How a nanobody meets a hydrogenase chaperone: one design series, change by change

The target is a bacterial hydrogenase formation chaperone of the HypC/HybG/HupF family, a group of small proteins that help assemble the metal centre of nickel-iron hydrogenases. The sequence used here may be only one domain of it.

Target sequence: MCLTIPKKVIEIRGGGIVVAEDIRGDRQEFKTIVQLEIGDYVATQQNMVIQKMEKEEAEEIFDMINSKGDF

The binder is a nanobody, a single antibody domain that usually meets its target through three variable loops. Its residues are numbered sequentially along the chain shown, not by an antibody scheme.

Starting binder sequence: EVQLVESGGGLVQPGGSLRLSCAASGSLFLIINQAWYRQAPGKGRELVAGITILGDTEYADSVKGRFTISRDNAKNTLYLQMNSLRPEDTAVYYCAFSVYYYGLRKLEKYWGQGTLVTVSS

Folding the sequences together gives this model.
């Protein structure tokens, strides 16, 4: 069971619900027990926020993904 | 910790087909790259096919047009469809996943135990 590419929180809906946007711009609702603000990066699994991430870590992952694959 | 289990190998006649599967178990990791390698007796391990997290694929020249790498992300399973098999495809086939552990900020590569493919009359 794996996590997804980090997503950016774009909306706080209350009731433990946020909307986050992936690198393609696709938006999805996620349940969260972690307190989040618009602009935060998150690791998710299915419809759940698993953890809040440091911006630097999210950027490191984006750099890794955009590099040509090294199998 | 990630564990990889290959299956689908066997004995097949030249011109035949096989489909290999590689199922991953474990949690709290991001899969960055996935690949199939093979190793024939007395030879080094060589890349057969790879697929990136974005879906970009790469194939060894010797298998282009005959083999197709694919995956099912919901099942954490990697596949290799092998068509038009030749005796020189005989090898132990290994899957390999490069994974990233959030928080630890660590990239790790995992290998399966291998599945034997024999192509012979």
């Amino acid at each position: 069971m794996c996590l997804t590419i980090p997503k950016k929180v774009i909306e706080i809906r209350g009731g433990g619900i946020v909307v986050a946007e992936d690198i393609r711009g696709d938006r999805q609702e996620f349940k969260t027990i972690v307190q989040l603000e618009i602009g935060d990066y998150v690791a998710t699994q299915q419809n759940m926020v698993i953890q809040k991430m440091e911006k630097e870590e999210a950027e490191e992952i984006f750099d890794m993904i955009n590099s040509k694959g090294d199998f | 910790e990630v564990q990889l289990v290959e299956s689908g190998g066997g004995l097949v006649q030249p011109g035949g087909s096989l489909r290999l599967s590689c199922a991953a178990s474990g949690s709290l990791f991001l899969i960055i790259n996935q690949a199939w390698y093979r190793q024939a007796p007395g030879k080094g391990r060589e890349l057969v096919a790879g697929i990136t997290i974005l879906g970009d694929t790469e194939y060894a020249d010797s298998v282009k047009g005959r083999f197709t790498i694919s995956r099912d992300n919901a099942k954490n399973t990697l596949y290799l469809q092998m068509n038009s098999l030749r005796p020189e495809d005989t090898a132990v086939y290994y899957c390999a996943f490069s994974v990233y552990y959030y928080g630890l900020r660590k990239l790790e590569k995992y290998w399966g135990q291998g599945t034997l493919v024999t192509v012979s009359s």

The target's site has three parts. The first is its opening stretch, Met1 to Pro6, which is mostly nonpolar. The second is a helix with acidic residues (Glu56, Glu57, Glu60) and greasy ones (Ile61, Met64, Ile65). The third is the tail, Lys68 to Phe71. In the starting binder, the first loop lies along the opening stretch, Tyr100 and Arg105 of the third loop face the acidic helix, Tyr102 sits among Leu3, Ala43, Gln51, Met53 and Ile61, and several residues surround Phe71.

Structures and binding changes alike are computed here; nothing has been measured. Each design is built on the best one so far, called the reference, and replaces it only if it is predicted to bind better.

The p.Ile32Phe design is built from the starting binder. Toward the target, it is predicted to be the stronger binder, and it becomes the reference. Residue 32 is in the first loop, facing the target's helix. Isoleucine packs on Met64 alone, while phenylalanine reaches Ile61, Met64 and Ile65. Binder Tyr102 also gains a contact with Pro6. The larger aromatic side chain probably covers more of the helix's greasy face.

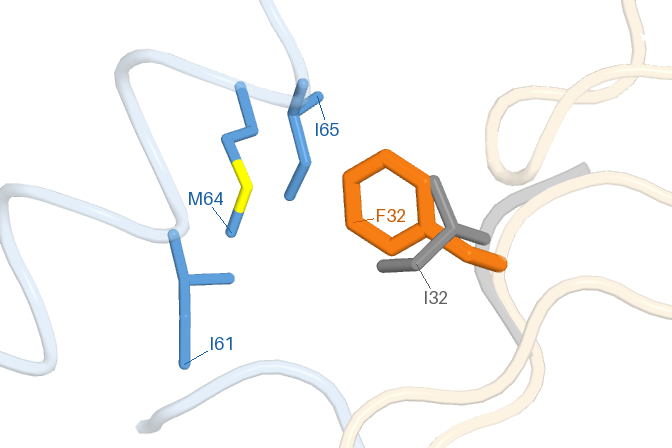
Close-up of p.Ile32Phe, with the old side chain in gray, the new one in orange and target residues Ile61, Met64 and Ile65 in blue. Dashes in these pictures mark polar contacts in a single prediction; the text goes by what most predictions agree on, which may be fewer bonds.

In the third loop, p.Tyr100Phe/p.Arg105Ser/p.Leu107Arg in the binder is predicted to weaken binding to the target by a wide margin, so the reference stays. Tyr100 hydrogen-bonds to Glu57; Phe100 cannot, though it still packs on Ile61 and Met64 and now on Glu60. Arg105 forms a salt bridge with Glu60, which Ser105 replaces with a hydrogen bond. Arg107 packs on Met64, where Leu107 makes only slight contact. Losing a positive charge opposite an acidic helix is a plausible cost, but the three changes are not separated.

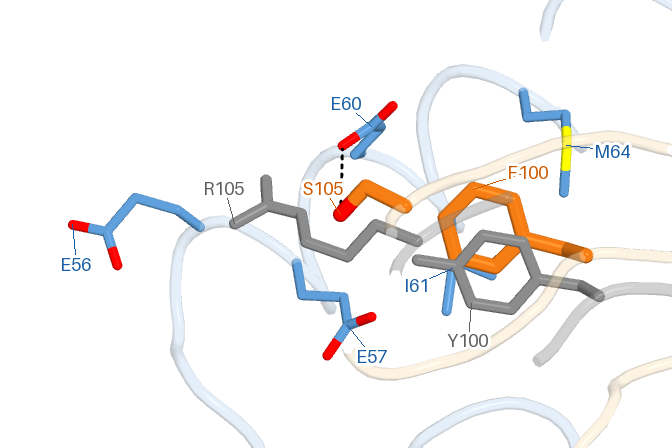
Close-up of p.Tyr100Phe and p.Arg105Ser, with target residues Glu56, Glu57, Glu60, Ile61 and Met64.

It is the p.Leu28Ala/p.Leu30Phe/p.Tyr100Trp design whose binding is assessed here, and that binding is predicted to be weaker than the reference's, which is kept. Phe30 packs more widely than Leu30, adding Leu3, Pro6 and Ile61 to Thr4 and Ile5. Trp100 keeps the hydrogen bond to Glu57 and adds packing on Glu60. Against this, residue 28 loses a backbone-to-backbone hydrogen bond with Met1, Ser27 leaves Met1 and Tyr102 leaves Pro6. The contacts pull both ways and do not settle why the sum is unfavorable.

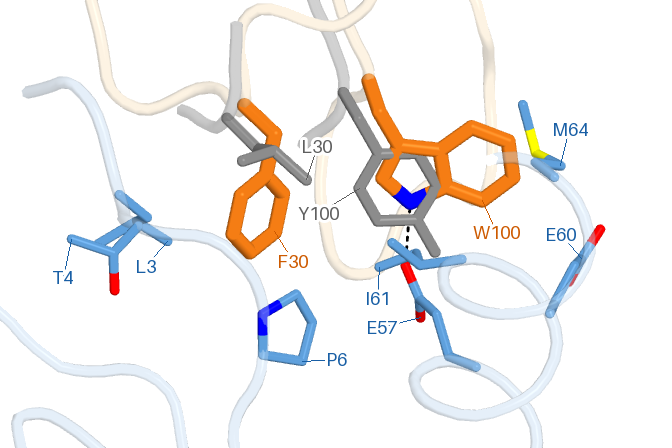
Close-up of p.Leu30Phe and p.Tyr100Trp, with target residues Leu3, Thr4, Pro6, Glu57, Glu60, Ile61 and Met64.

The p.Phe32Tyr/p.Gln34Lys design is built from the reference. Toward the target, it is predicted to be much the weaker binder, and it is set aside. In the reference, Phe32 packs on Ile61, Met64 and Ile65, and Gln34 only grazes Phe71. The model gives no dependable placement for the new design, so its contacts cannot be read. Adding polar or charged groups beside nonpolar residues may be unfavorable, but that remains a guess for the pair.

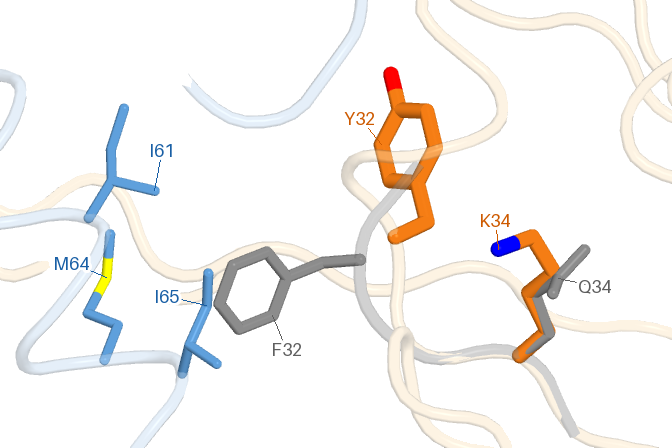
Close-up of p.Phe32Tyr and p.Gln34Lys, the variant laid onto the earlier design's pose, with target residues Ile61, Met64 and Ile65.

Spanning the first and third loops, p.Leu28Gly/p.Tyr102Leu/p.Gly103Ile in the binder is predicted to weaken binding to the target, and the reference stands. Tyr102 packs on Leu3, Pro6, Ala43, Gln51, Met53 and Ile61, and its side chain hydrogen-bonds to the backbone of Thr4; Leu102 keeps only Leu3. The backbone hydrogen bond from Gly103 to Glu57 disappears with isoleucine. Gly28 loses the backbone bond to Met1, and Ser27 also leaves Met1. The smaller, nonpolar Leu102 probably fills its pocket less well, though the other two changes may contribute.

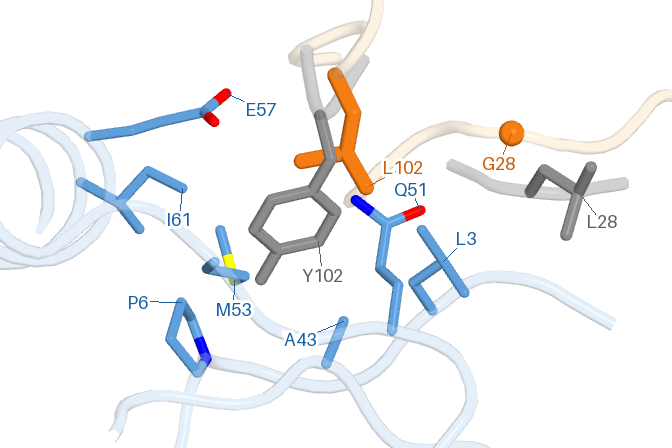
Close-up of p.Tyr102Leu and p.Leu28Gly, with target residues Leu3, Pro6, Ala43, Gln51, Met53, Glu57 and Ile61.

It is the p.Phe29Ser/p.Tyr100Trp design whose binding is assessed here, and that binding is predicted to be stronger than the reference's. It becomes the new reference. Ser29 keeps the backbone-to-backbone hydrogen bond with Leu3 that Phe29 makes. Trp100 keeps the hydrogen bond to Glu57 and the packing on Glu57, Ile61 and Met64, and adds Glu60. Leu30 gains Ile61 and Arg105 gains Glu56, while Gly26, Ser27 and Leu28 lose their contacts with Met1. Tryptophan's larger ring system may help on the helix, but the pair cannot be divided.

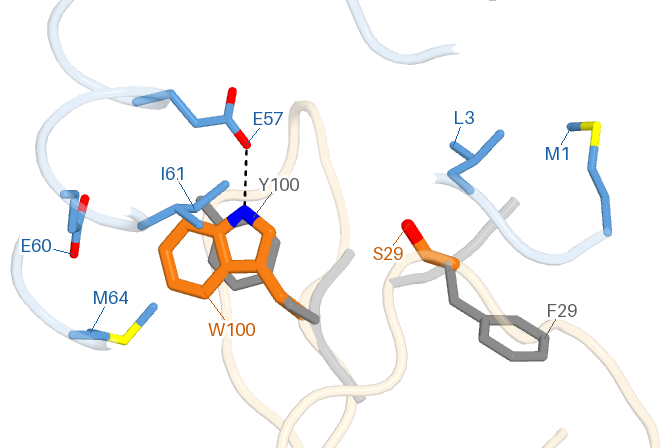
Close-up of p.Tyr100Trp and p.Phe29Ser, with target residues Met1, Leu3, Glu57, Glu60, Ile61 and Met64.

The p.Leu30Thr/p.Leu54Phe design is built from the new reference. Toward the target, it is predicted to be far the weaker binder, and it is not carried forward. Leu30, in the first loop, packs on Thr4, Ile5 and Ile61; Leu54, in the second, packs on Ile65. Neither replacement has a trustworthy modelled position. Threonine is smaller and more polar than leucine, so it probably covers the greasy surface less well, but the part played by Phe54 is unknown.

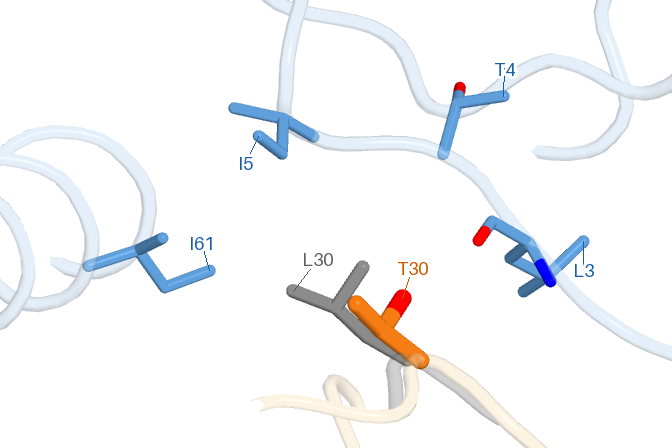
Close-up of p.Leu30Thr, the variant laid onto the earlier design's pose, with target residues Leu3, Thr4, Ile5 and Ile61.

Early in the first loop, p.Leu28Phe in the binder is predicted to weaken binding to the target greatly, so the reference remains. Leu28 makes only light contact with Met1 and Cys2. Phe28 appears to do more, with a backbone-to-backbone hydrogen bond to Met1 and packing on Cys2, while Tyr102 loses its contact with Gln51. That one loss hardly accounts for so large a drop, and the contacts leave it unexplained.

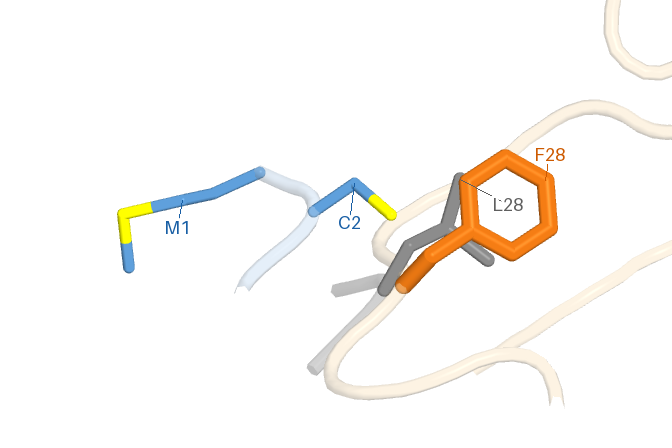
Close-up of p.Leu28Phe, with target residues Met1 and Cys2.

It is the p.Leu28Tyr/p.Asn33Thr design whose binding is assessed here, and that binding is predicted to be much weaker than the reference's, which is retained. Tyr28 just grazes Met1, and Thr33 packs on Phe71 as Asn33 does. The losses are elsewhere: the Ser29 backbone bond to Leu3, Ile31 on Cys2 and Tyr102 on Pro6. Weaker hold on the target's opening stretch is a possible reason, without showing which change causes it.

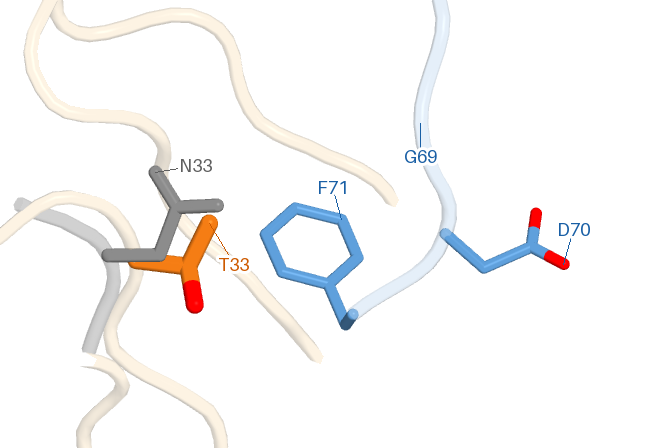
Close-up of p.Asn33Thr, with target residues Gly69, Asp70 and Phe71.

The p.Ser98Leu design is built from the reference. Toward the target, it is predicted to be neither stronger nor weaker, and the reference is unchanged. Ser98, at the start of the third loop, has no steady contact with the target. Leu98 packs on Phe71, as might be expected of a nonpolar side chain, and the side chain of Asn33 gains a hydrogen bond to the backbone of Asp70. Why these additions bring no predicted gain is not evident from the contacts.

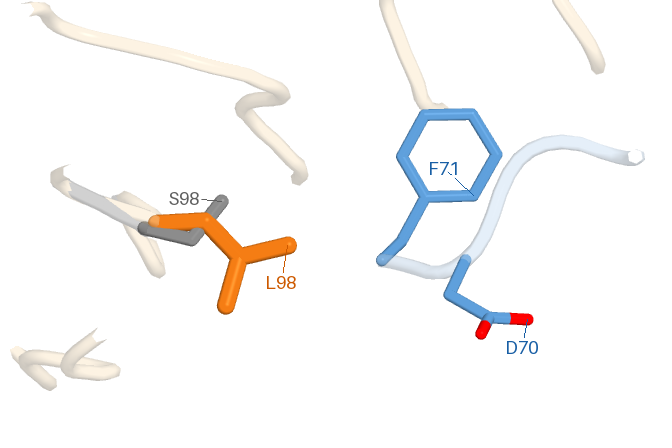
Close-up of p.Ser98Leu, with target residues Asp70 and Phe71.

In the second and third loops, p.Thr52Trp/p.Ser98Leu/p.Leu104Glu in the binder is predicted to strengthen binding to the target, and this design becomes the reference. Thr52 packs only on Phe71. Trp52 packs on Phe71 and Lys68, and its side chain hydrogen-bonds to the backbone of Lys68 and Gly69. Leu98 again packs on Phe71, and residue 104 has no steady contact before or after. Asn33 bonds to the Asp70 backbone, the backbone of Leu54 to Arg24, and Asp56 forms a salt bridge with Lys68. Since p.Ser98Leu alone is level, the gain probably needs Trp52, Glu104 or the combination; the broad, aromatic Trp52 is the likelier source, judging by its contacts.

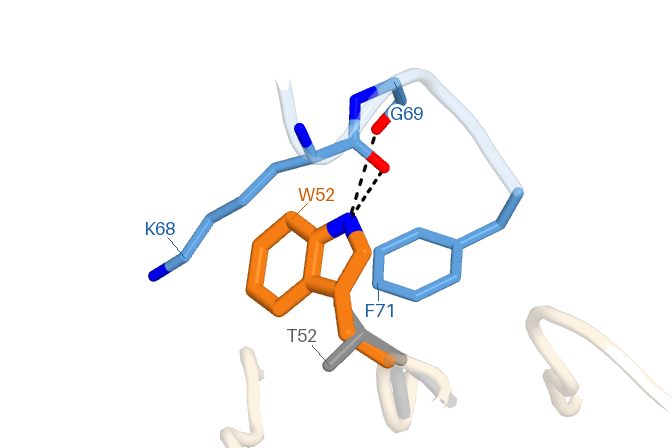
Close-up of p.Thr52Trp, with target residues Lys68, Gly69 and Phe71.

It is the p.Leu28Tyr/p.Leu54Ala/p.Gly103Asn design whose binding is assessed here, and that binding is predicted to be far weaker than the reference's, which stays. Leu54 packs on Ile65 and bonds through its backbone to Arg24; Ala54 makes only faint contact there. Asn103 loses the backbone hydrogen bond that Gly103 makes to Glu57. Tyr28 packs on Cys2, but Ile31 leaves Cys2, and Tyr102 leaves Pro6 and Ala43. Alanine's small size probably costs some packing, as one part of a joint result.

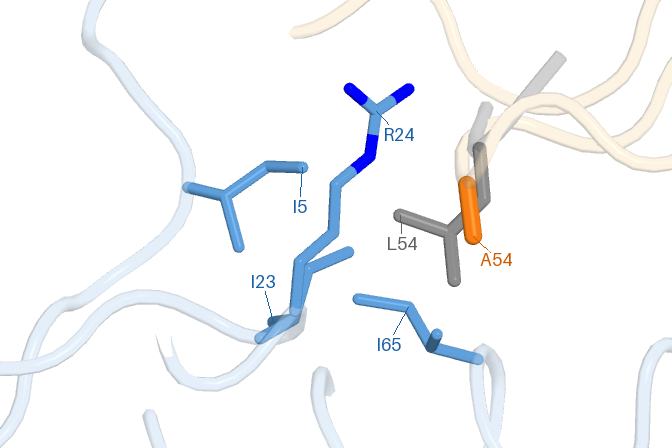
Close-up of p.Leu54Ala, with target residues Ile5, Ile23, Arg24 and Ile65.

The p.Tyr102Arg design is built from the reference. Toward the target, it is predicted to be by far the weaker binder, and it is dropped. Arg102 gains a salt bridge with Glu57 and a hydrogen bond to Gln51. It gives up the packing on Leu3, Pro6, Ala43, Met53 and Ile61 and the bond to the Thr4 backbone. Leu107 gains Met64, but Ile31, Leu98 and Gly103 lose their contacts with Cys2, Phe71 and Glu57. A charged side chain probably suits this largely nonpolar pocket poorly, even with an acidic partner nearby.

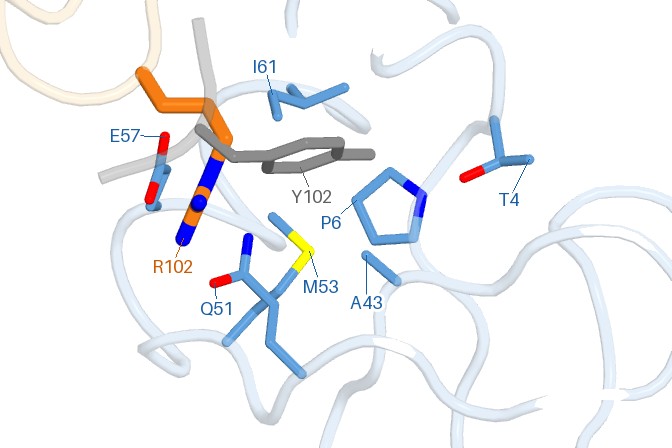
Close-up of p.Tyr102Arg, with target residues Thr4, Pro6, Ala43, Gln51, Met53, Glu57 and Ile61.

In the first and third loops, p.Phe32Tyr/p.Asn33Tyr/p.Arg105Lys in the binder is predicted to weaken binding to the target severely, leaving the reference in place. Tyr32 still packs on Met64 and Ile65, adds Phe71, and bonds to the Met64 backbone. Tyr33 packs on Phe71 but loses the side-chain hydrogen bonds to the backbone of Lys68 and Asp70. Lys105 keeps the positive charge, yet loses the salt bridge with Glu60 and the packing on Glu56. Around the tail, Ala35 and Leu47 leave Phe71, and Trp52 loses its bond to Gly69. The bulk of Tyr33 may disturb the tail, but the changes are not separated.

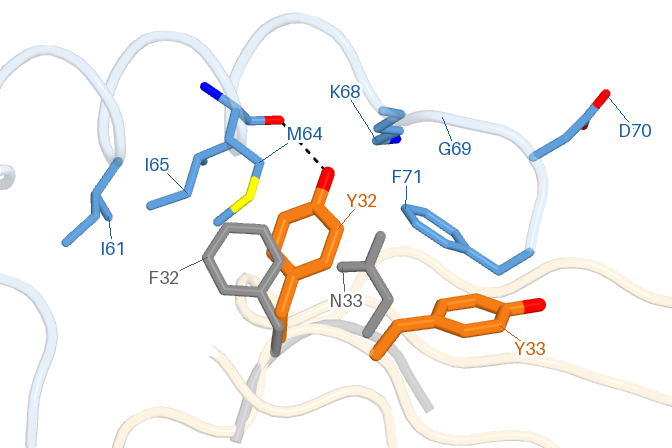
Close-up of p.Phe32Tyr and p.Asn33Tyr, with target residues Ile61, Met64, Ile65, Lys68, Gly69, Asp70 and Phe71.

It is the p.Gly50Val/p.Ile53Phe/p.Tyr101Glu design whose binding is assessed here, and that binding is predicted to be far weaker than the reference's, which is kept. Val50 packs on Phe71, and Phe53 keeps the contacts of Ile53 with Ile5 and Ile65. Glu101, like Tyr101, only brushes Glu57. Glu58 gains a salt bridge with Lys68 and Leu107 gains Met64, but Leu47 leaves Phe71, Trp52 loses its bond to Gly69, and Leu54 loses its bond to Arg24. Placing a negative charge near Glu57 is probably unhelpful, though it is one change of three.

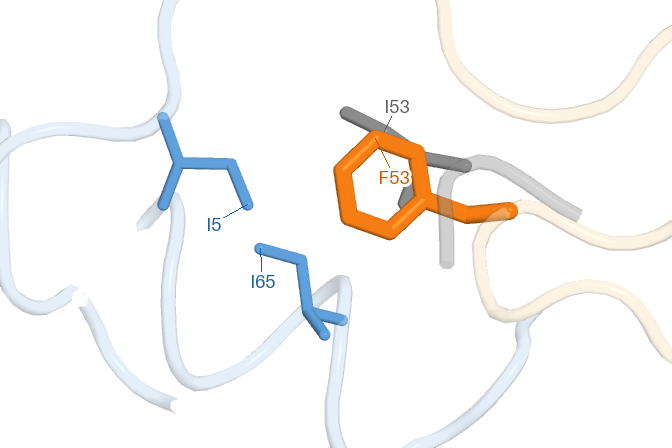
Close-up of p.Ile53Phe, with target residues Ile5 and Ile65.

The p.Ser29Glu design is built from the reference. Toward the target, it is predicted to be much the weaker binder, and it goes no further. Residue 29 keeps its backbone-to-backbone hydrogen bond with Leu3, and no other contact changes. The contacts therefore do not explain the loss; they show only that keeping this bond is not enough.

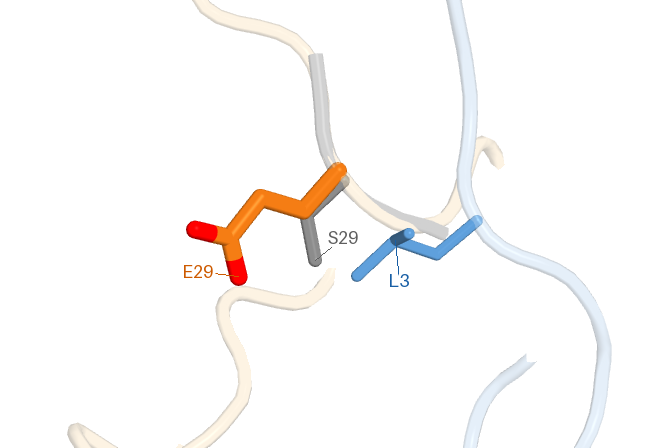
Close-up of p.Ser29Glu, with target residue Leu3.

In the third loop, p.Tyr102Phe in the binder is predicted to weaken binding to the target, and the reference again stands. Phe102 still packs on Leu3, Ala43, Met53, Glu57 and Ile61, but loses Pro6, Gln51 and the side-chain hydrogen bond to the Thr4 backbone. The only chemical difference is the missing hydroxyl, so its lost hydrogen bond is the likely reason.

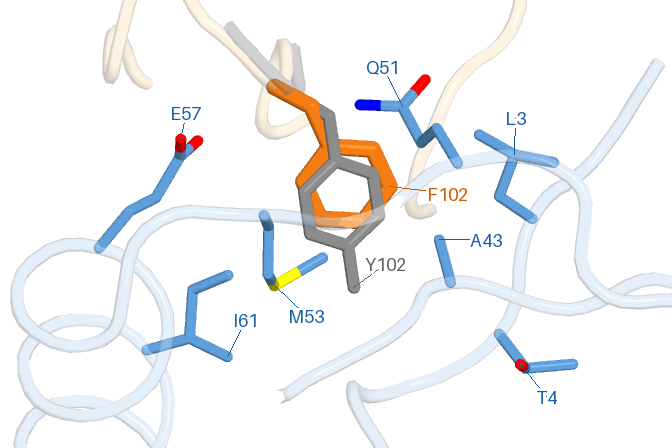
Close-up of p.Tyr102Phe, with target residues Leu3, Thr4, Ala43, Gln51, Met53, Glu57 and Ile61.

The best design of the series is therefore the one that introduces Trp52, Leu98 and Glu104, on top of Phe32, Ser29 and Trp100. It is predicted to bind far better than the starting binder, and its modelled interface is confident.

Final binder sequence: EVQLVESGGGLVQPGGSLRLSCAASGSLSLIFNQAWYRQAPGKGRELVAGIWILGDTEYADSVKGRFTISRDNAKNTLYLQMNSLRPEDTAVYYCAFLVWYYGERKLEKYWGQGTLVTVSS

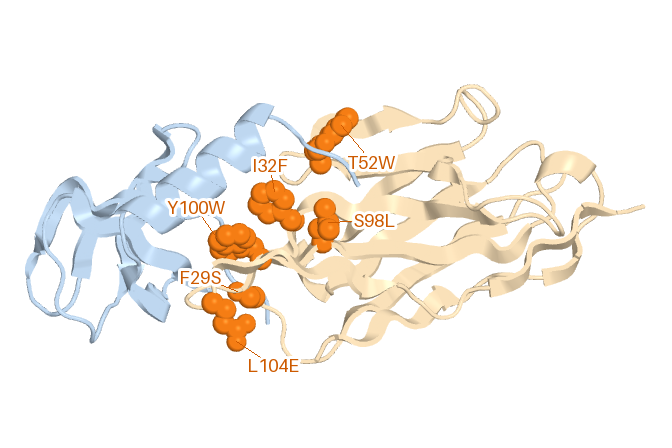
The whole final complex, with the target in pale blue, the binder in pale orange and the side chains that differ from the start as orange spheres.

What does this target want from a binder? The predictions favor a tyrosine at 102, with both its ring and its hydroxyl: phenylalanine and arginine each weaken predicted binding on their own, and leucine does so in company. At 32 they favor phenylalanine over isoleucine, a comparison made alone; tyrosine appears only in weaker combinations. Facing the acidic helix, Trp100 and Arg105 look well suited, but less certainly. Trp100 occurs in both a stronger and a weaker combination, while serine and lysine at 105 occur only in weaker ones.

At the tail, a broad aromatic at 52 that also hydrogen-bonds to the target's backbone appears useful, with Asn33 beside it; neither is tested alone. Leu98 adds contact but no predicted gain by itself. In the greasy areas, leucine at 30 and 54 is the safer choice, and Gly103 keeps a backbone bond to Glu57 that both replacements lose, though all these replacements come in combinations.

What to avoid is clearest for a charge at 102, a glutamate at 29 and a phenylalanine at 28. Every other replacement of Leu28 also sits in a weaker design, so leaving it alone is prudent even though its contacts are slight. The broader lesson is that added contacts do not guarantee better predicted binding: the predictions favor keeping the contacts already in place while adding new ones.